The target is an OmpR/PhoB-type domain-containing protein from Streptomycetaceae.

Target sequence: MLVFGDLEVDTDGMEVRRAGEQVALTPTEMRLLLEFSSAPGTVLSRDKLLERVWDYGWGGDTRVVDVHVQRLRTKIGQDRIETVRGFGYKLRG

Starting nanobody, numbered sequentially along the chain: QLQLVESGGGLVQAGGSMRLSCAASRNISDDVMGWHRQAPGKQRELVAKIVDVFTGYADSVKGRFTISRDNTKNTVYLQMNSLKVEDTAVYYCAAFAPLTRPYYWGQGTQVTVSS

Co-folded model of the target and the binder:
């Protein structure tokens, strides 16, 4: 069980709760959250997220990262994932 | 868990067109779908990839090939135009499931481009 403020991430059960309520994530959103949760407070670049979540090993449009981060933010809290302009995103601990 | 079946391959003259289809056994709207190919004596290579509404292509096929998806039919397509002899290969449909991280592969369909 990982805890980030009101967010609870059960990596064994693949369940996420926000303020005690279960949050339904798509498999992609869950993978994205797991990547952030493995390195809390660390800035993950769009290129790194693209490779790790989508196995997008060539010339891909990194906008898929932005779209999915926003979808995740909508579900877990807009303030939970911080944009670090010019560098990427990070999970706030 | 996921079965992929390709169809649409065959023999085509250089300069011609062909469309490949890949039928999936479940909803694939969240998967990274792709087409790979393997020419005789060569390694399997990625040709095209689609995730959500975003697509990517190998430089060798950019502008000639188009990947698309019909989620209501659980089907991925590869439209191949301006075919070259160098495009001759077995074409494989692939799925990458982001959460579990395994690749799933179809059995392949032969595309042969004659000059």
């Amino acid at each position: 069980m990982l805890v980030f403020g009101d967010l609870e991430v059960d990596t064994d059960g693949m369940e996420v709760r926000r303020a005690g309520e279960q949050v339904a994530l798509t498999p992609t959103e869950m993978r994205l959250l797991l990547e952030f949760s493995s390195a809390p407070g660390t800035v993950l670049s769009r290129d790194k997220l693209l490779e790790r979540v989508w196995d997008y090993g060539w010339g891909g449009d990194t906008r898929v990262v932005d779209v999915h981060v926003q979808r995740l933010r909508t579900k877990i809290g807009q303030d939970r994932i911080e944009t670090v302009r010019g560098f990427g995103y990070k999970l706030r601990g | 868990q996921l079965q992929l079946v390709e169809s649409g391959g065959g023999l085509v003259q250089a300069g011609g067109s062909m469309r490949l289809s890949c039928a999936a056994s479940r909803n694939i709207s969240d998967d990274v779908m792709g087409w790979h190919r393997q020419a005789p004596g060569k390694q399997r290579e990625l040709v095209a990839k689609i995730v959500d509404v975003f697509t990517g292509y190998a430089d060798s096929v950019k502008g000639r090939f188009t990947i698309s998806r019909d989620n209501t039919k659980n089907t991925v397509y590869l439209q191949m135009n301006s075919l070259k002899v160098e495009d001759t290969a077995v074409y494989y449909c692939a799925a990458f499931a982001p959460l579990t991280r395994p690749y799933y592969w179809g059995q392949g369909t032969q595309v042969t481009v004659s000059s």

Every verdict on binding here came from a prediction, with structures and outcomes alike computed rather than measured.

## Design 1: K49Y + R101L

The binder's Lys49, in CDR2, hydrogen-bonded to the backbone of target Asp55 and rested on target Tyr56. Arg101, in CDR3, lay against the like-charged target Arg31 and hydrogen-bonded to the backbone of target Arg52. Replacing them with tyrosine and leucine was predicted to be severely damaging, and the starting nanobody remained the parent sequence, the base for further replacements. No reliable binding geometry emerged. Losing both hydrogen bonds may have mattered, but neither replacement could be blamed alone.

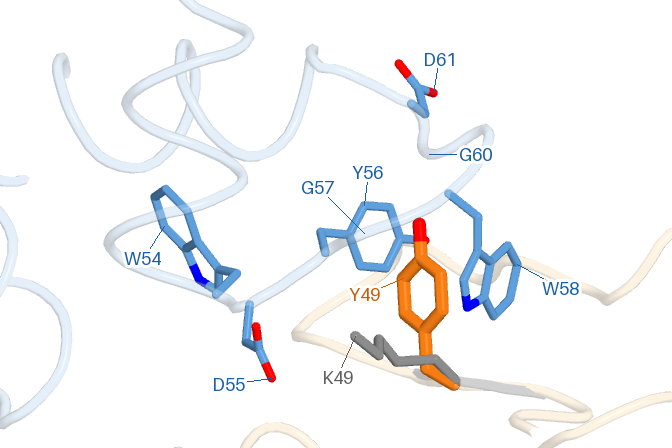
K49Y laid onto the parent's pose, with the old side chain gray, the new one orange, and nearby target residues, including Asp55, Tyr56 and Trp58, blue. These views use one predicted model apiece and draw its polar contacts as dashes; only those that persist from model to model count as bonds in the text.

## Design 2: G56S + F96M

Gly56 in CDR2 made a backbone hydrogen bond to target Tyr56, while Phe96 in CDR3 sat against target Trp54 and Asp55. Serine and methionine together were predicted to be neutral and were not kept. Met96 covered the same target residues, apparently standing in for the ring, while Ser56 only grazed target Tyr56, Trp58 and Gly59.

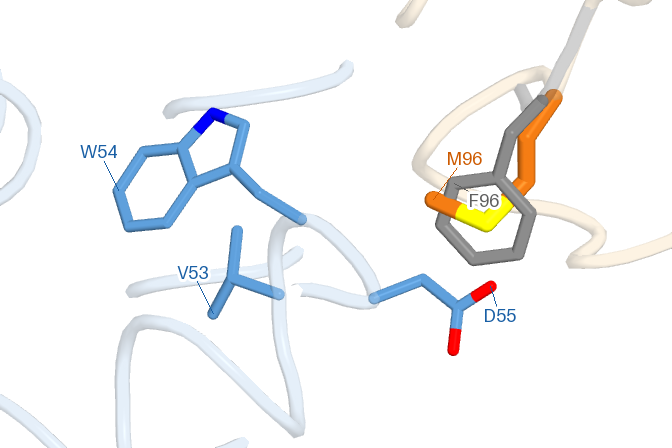
F96M beside target Val53, Trp54 and Asp55.

## Design 3: G56I

The binder's Gly56, with its backbone bond to target Tyr56, next became isoleucine. Predicted affinity was higher, and G56I entered the parent sequence.

Ile56 settled against target Trp58, which also gained the binder's Val51 and lost framework Leu46. The binder's Lys49 moved its hydrogen bond from the backbone of target Asp55 to that of Tyr56. A hydrophobic side chain probably gave the target's loop tryptophan a surface that glycine could not offer.

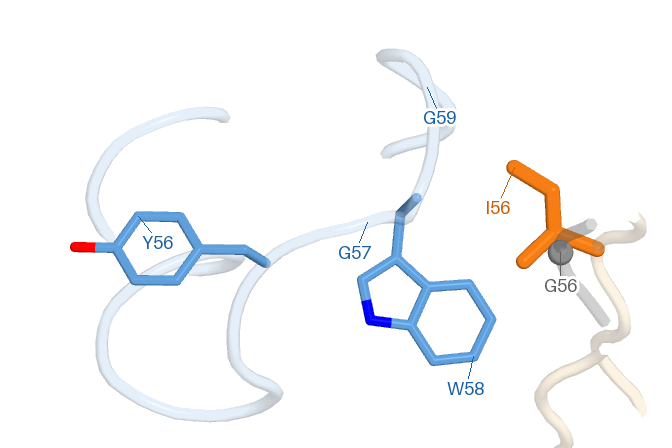
G56I with target Tyr56, Gly57, Trp58 and Gly59.

## Design 4: I50T + P98E

Ile50 in CDR2 brushed target Trp58, and Pro98 in CDR3 lightly touched target Thr28, Arg31 and Val53. With threonine and glutamate in their places, the design was expected to be a much weaker binder and was dropped. It could not be placed confidently on the target. Such faint contacts hardly explained the loss, which may instead have reflected a change in loop shape.

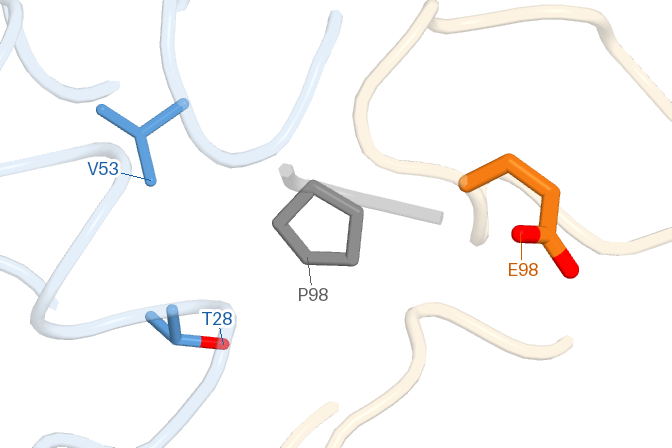
P98E superimposed on the parent's pose, near target Thr28 and Val53.

## Design 5: I50L + P98Q

The same two lightly engaged binder residues became leucine and glutamine. This was predicted to impair binding sharply, again leaving no dependable complex, and the parent sequence stood. Added charge could not explain both results. Losing the proline's rigidity was a plausible shared cause, although Ile50 also changed each time.

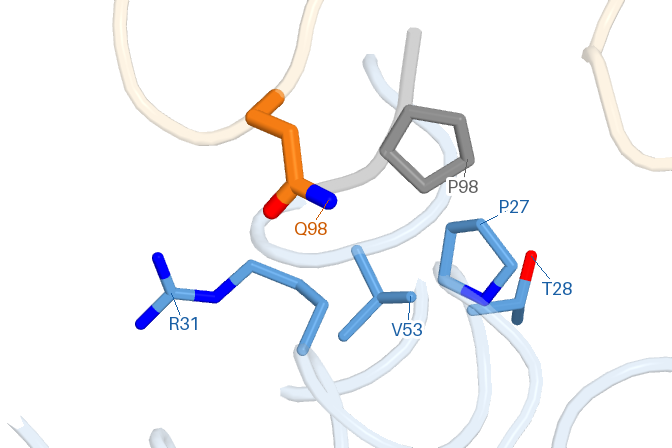
P98Q overlaid on the parent's pose, with target Pro27, Thr28, Arg31 and Val53.

## Design 6: D52H

Asp52 in CDR2 formed a salt bridge with Arg71 on a target helix. Histidine here was predicted to be strongly deleterious and was discarded. His52 hydrogen-bonded to target His68, but that seemingly could not compensate for the lost charge pair.

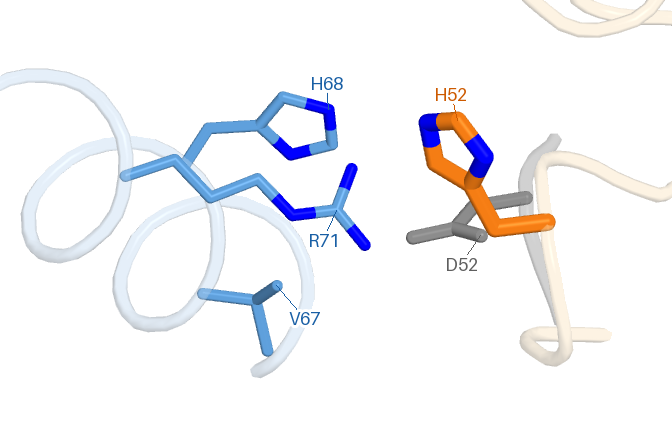
D52H next to target Val67, His68 and Arg71.

## Design 7: Y57F

Tyr57 in CDR2 had no consistent contact with the target. Removing its hydroxyl was predicted to be tolerated, and the parent sequence stayed as it was. Phe57 found no partner either, which probably explained the indifference.

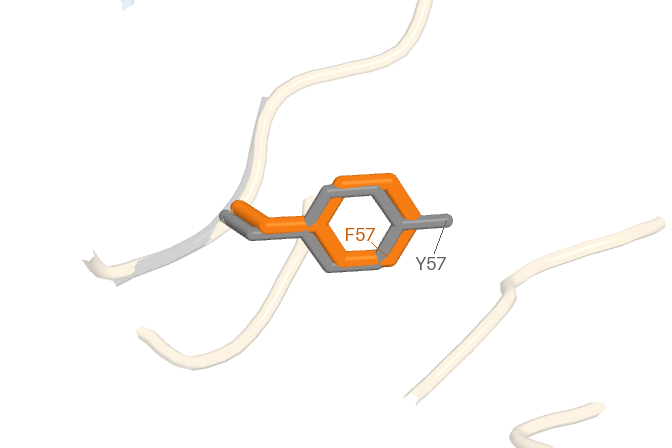
Y57F, with no target residue near enough to draw.

## Design 8: I56Y + Y57F

The binder's Ile56, which leaned on target Trp58, became tyrosine, while its unengaged neighbour Tyr57 became phenylalanine. The pair was predicted to improve binding, and both replacements were carried forward.

The new binder Tyr56 stretched across target Gly57, Trp58 and Gly59, and Leu99 in CDR3 gained a backbone hydrogen bond to target Arg31. Phe57 still made no lasting contact and had been neutral alone, so I56Y was the likelier contributor. Glycines leave the backbone exposed, and a flat ring can lie closely along such a stretch.

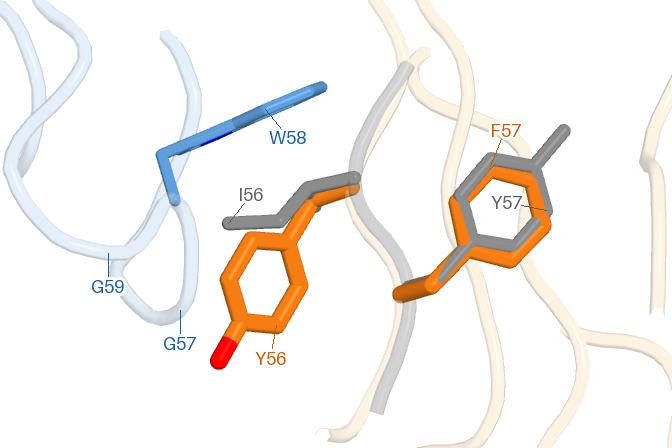
I56Y + Y57F alongside target Gly57, Trp58 and Gly59.

## Design 9: I28V

Ile28 in CDR1 had no regular partner on the target. Shortening it to valine left predicted affinity essentially unchanged, and the replacement was not adopted. Val28 was equally uninvolved, so the interface presumably had no use for the missing carbon.

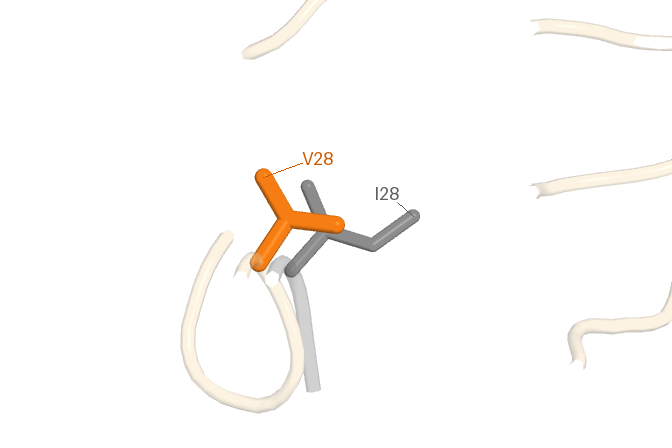
I28V, with no target residue within drawing range.

## Design 10: V51I

Val51 in CDR2 nestled against target Trp54 and Trp58. Predicted affinity was lower with isoleucine, so valine stayed. Ile51 touched target Trp54, Tyr56 and Val64 but gave up Trp58. The binder's Val32 also lost that tryptophan, and Lys49 lost its hydrogen bond. The extra carbon may have nudged the target loop out of position.

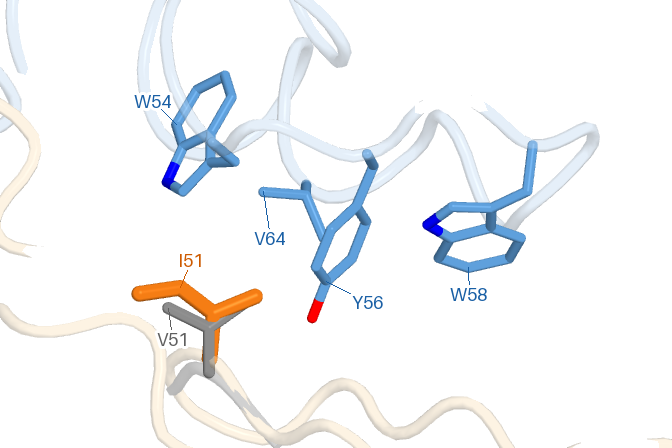
V51I among target Trp54, Tyr56, Trp58 and Val64.

## Design 11: Y56T

Threonine replaced the binder's Tyr56, which had spanned target Gly57 through Gly59. This design was expected to be a weaker binder and was set aside. Thr56 contacted target Tyr56 and Trp58 but neither glycine, and the binder's Lys49 returned to the backbone of target Asp55. The result supported the idea that a broad side chain suited this loop.

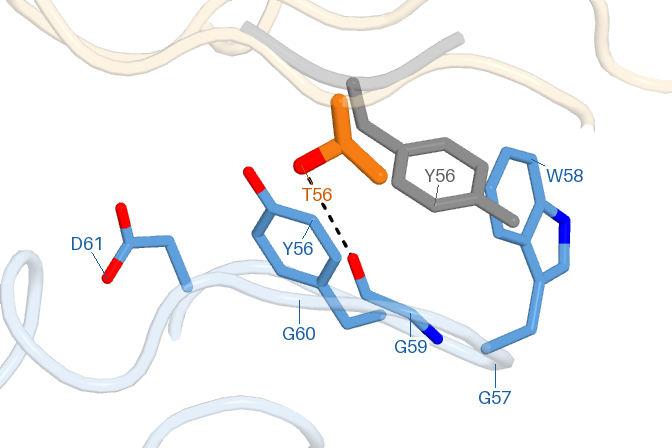
Y56T against the target stretch from Tyr56 to Asp61.

## Design 12: I50M

The binder's Ile50 only skimmed target Trp58. Methionine was predicted to be neutral and was not retained. It made the same glancing contact, suggesting that another hydrophobic side chain of similar size could serve here.

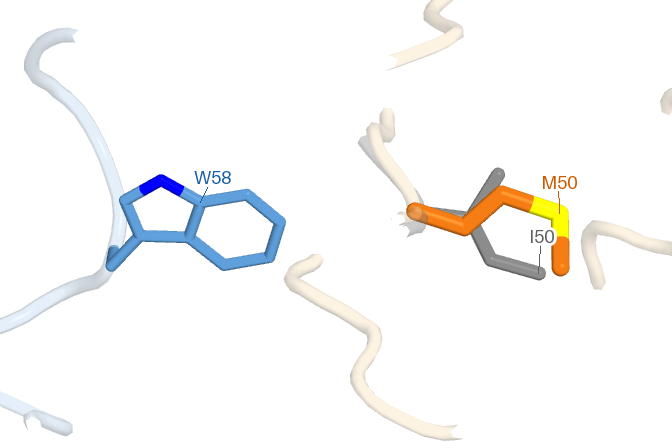
I50M near target Trp58.

## Design 13: K49V + I50V

By now the binder's Lys49 hydrogen-bonded to the backbone of target Tyr56 and lay along target Trp58, which Ile50 just reached. Turning both into valine was predicted to be deleterious, and the parent sequence held. Val49 kept the Trp58 contact without the hydrogen bond, Val50 lost steady contact, and binder Leu46 and Tyr56 came away from target Gly57. Lysine's reach may have helped organize this loop, though the two effects were not separated.

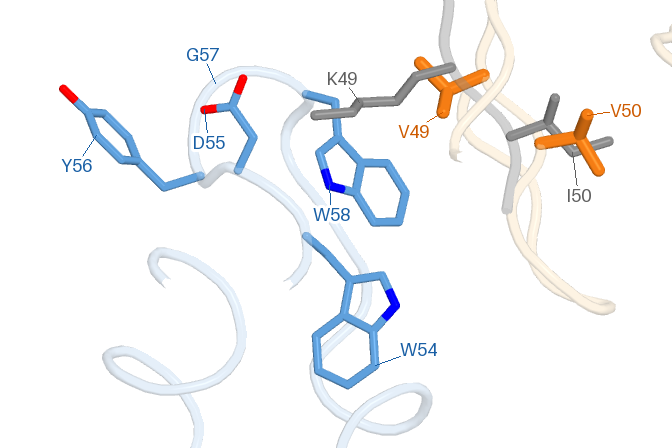
K49V + I50V with the target segment from Trp54 to Trp58.

## Design 14: D30M

Asp30 in CDR1 sat against target Pro27 and Thr28, hydrogen-bonding with both the backbone and side chain of Thr28. Predicted affinity was far lower with methionine, which was rejected. The design had no convincing bound arrangement. Aspartate suits the exposed backbone amides at the start of a helix, and methionine probably could not reproduce that polar anchor.

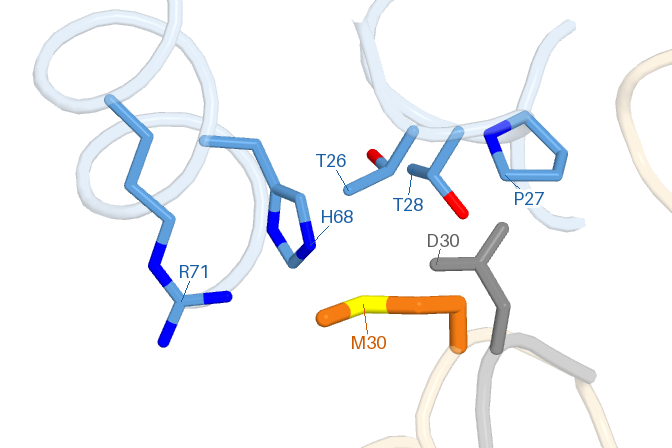
D30M near target Thr26, Pro27, Thr28, His68 and Arg71.

## Design 15: K49Y + F96K

Tyrosine replaced binder Lys49, the partner of target Tyr56 and Trp58, and lysine replaced binder Phe96, which covered target Trp54 and Asp55. The combination was predicted to be highly damaging and went no further. No trustworthy complex was obtained. Crowding at position 49 or a charge in place of the ring at 96 could each have contributed.

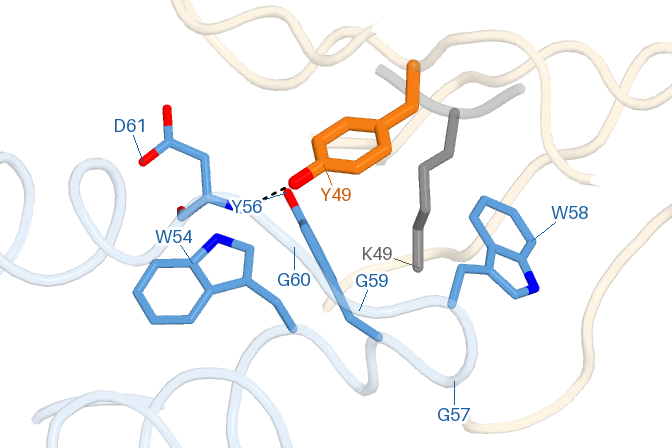
K49Y with surrounding target residues, including Trp54, Tyr56 and Trp58.

## Design 16: F96Q

This time binder Phe96, resting on target Trp54 and Asp55, changed alone. Glutamine was predicted to impair binding greatly, so phenylalanine remained. Gln96 lost target Trp54 and scarcely reached Asp55, while binder Val32, Leu46 and Leu99 also lost contacts. Since the similarly sized methionine had been tolerated alongside G56S, hydrophobicity seemed more important here than aromaticity.

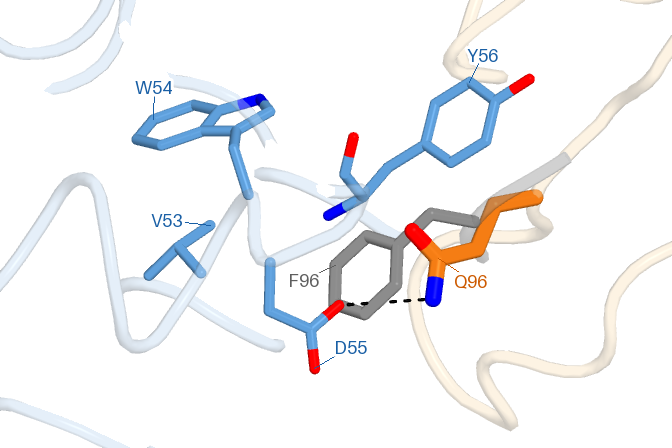
F96Q beside target Val53, Trp54, Asp55 and Tyr56.

## Design 17: K49S

The binder's Lys49, bonded to the backbone of target Tyr56 and touching Trp58, was cut back to serine. The result was expected to be a weaker binder, and lysine was kept. Ser49 contacted target Trp58 and hydrogen-bonded to its backbone, but binder Tyr56 lost its hold on target Gly57 and Trp58. As with valine, a short side chain appeared to support a less favorable loop arrangement.

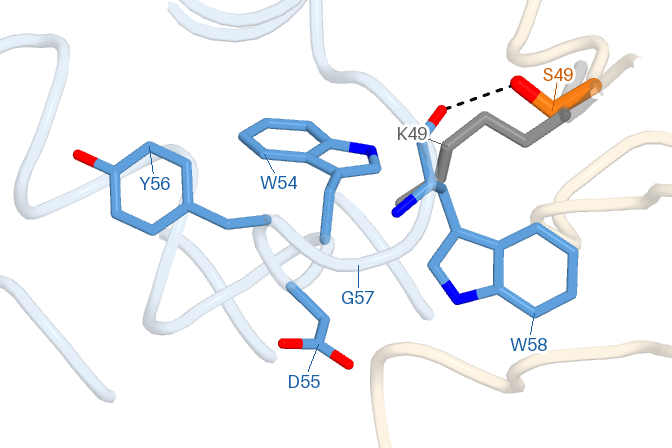
K49S facing target residues Trp54 through Trp58.

## Design 18: V51L

Leucine took the place of binder Val51 against target Trp54 and Trp58. It was predicted to be severely deleterious and was not kept. With no reliable placement on the target, contacts could not show why. Together with V51I, however, the result suggested a space too tight for anything larger than valine.

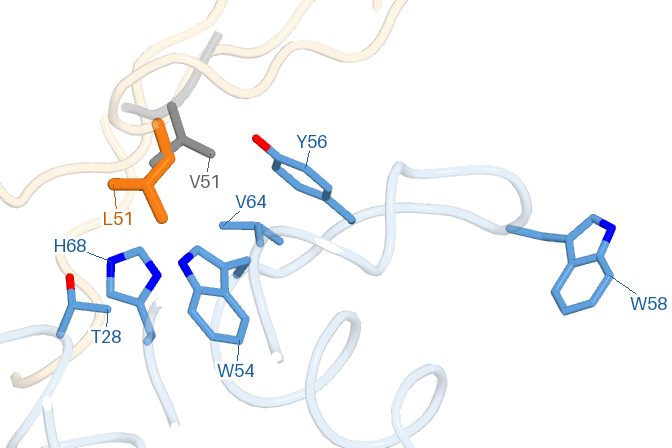
V51L amid target residues including Trp54, Tyr56, Trp58 and Val64.

## Design 19: D52E

The binder's Asp52, salt-bridged to target Arg71, was lengthened to glutamate. This was predicted to be advantageous and joined the parent sequence. Glu52 preserved the salt bridge and added a hydrogen bond to target His68. Aspartate and histidine had each engaged only one of these partners, and a longer acidic side chain apparently had the charge and reach for both.

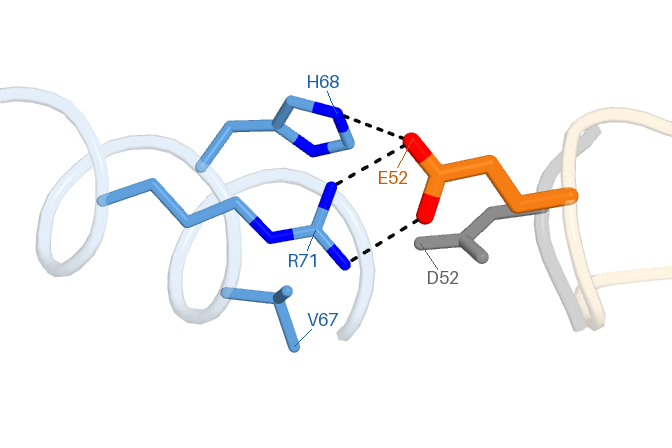
D52E with target Val67, His68 and Arg71.

## What this target wants

Design 19 was the best overall, carrying G56Y + Y57F + D52E relative to the start. Its predicted affinity was far higher than the starting nanobody's, although confidence in the modelled interface was only moderate.

Final sequence: QLQLVESGGGLVQAGGSMRLSCAASRNISDDVMGWHRQAPGKQRELVAKIVEVFTYFADSVKGRFTISRDNTKNTVYLQMNSLKVEDTAVYYCAAFAPLTRPYYWGQGTQVTVSS

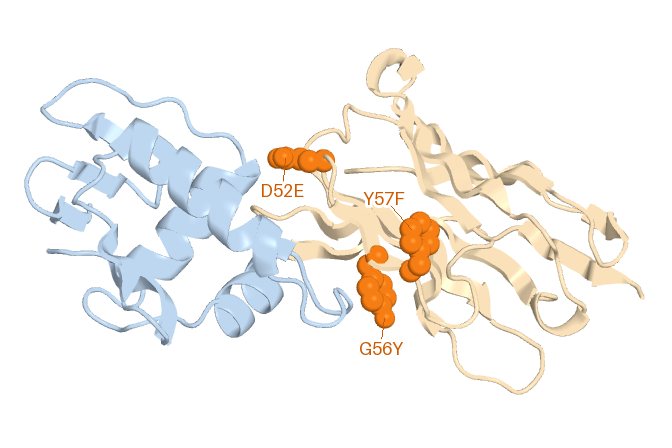
The final complex, with the target pale blue, the binder pale orange, and side chains that differ from the start as orange spheres.

The predictions favored a CDR2 fitted closely around target Trp58: a broad tyrosine at binder position 56, a compact valine at 51, and a lysine at 49 reaching the target loop's backbone. At binder position 52 they favored an acid for target Arg71, preferably glutamate, which also reached His68.

Elsewhere on the binder, they favored keeping Asp30 against target Thr28 and a hydrophobic residue at 96 against target Trp54. Binder Phe54, Leu99 and Tyr103 also contributed contacts but were never varied. Pro98 and Arg101, the latter finally salt-bridged to target Glu35, looked worth preserving, though they were changed only in paired replacements.

Conservative replacements at binder positions 28, 50 and 57 made little predicted difference when tried alone. The changes the predictions disfavored were extra bulk at 51, short side chains at 49 or 56, a polar residue at 96, and loss of the acid at 30 or 52.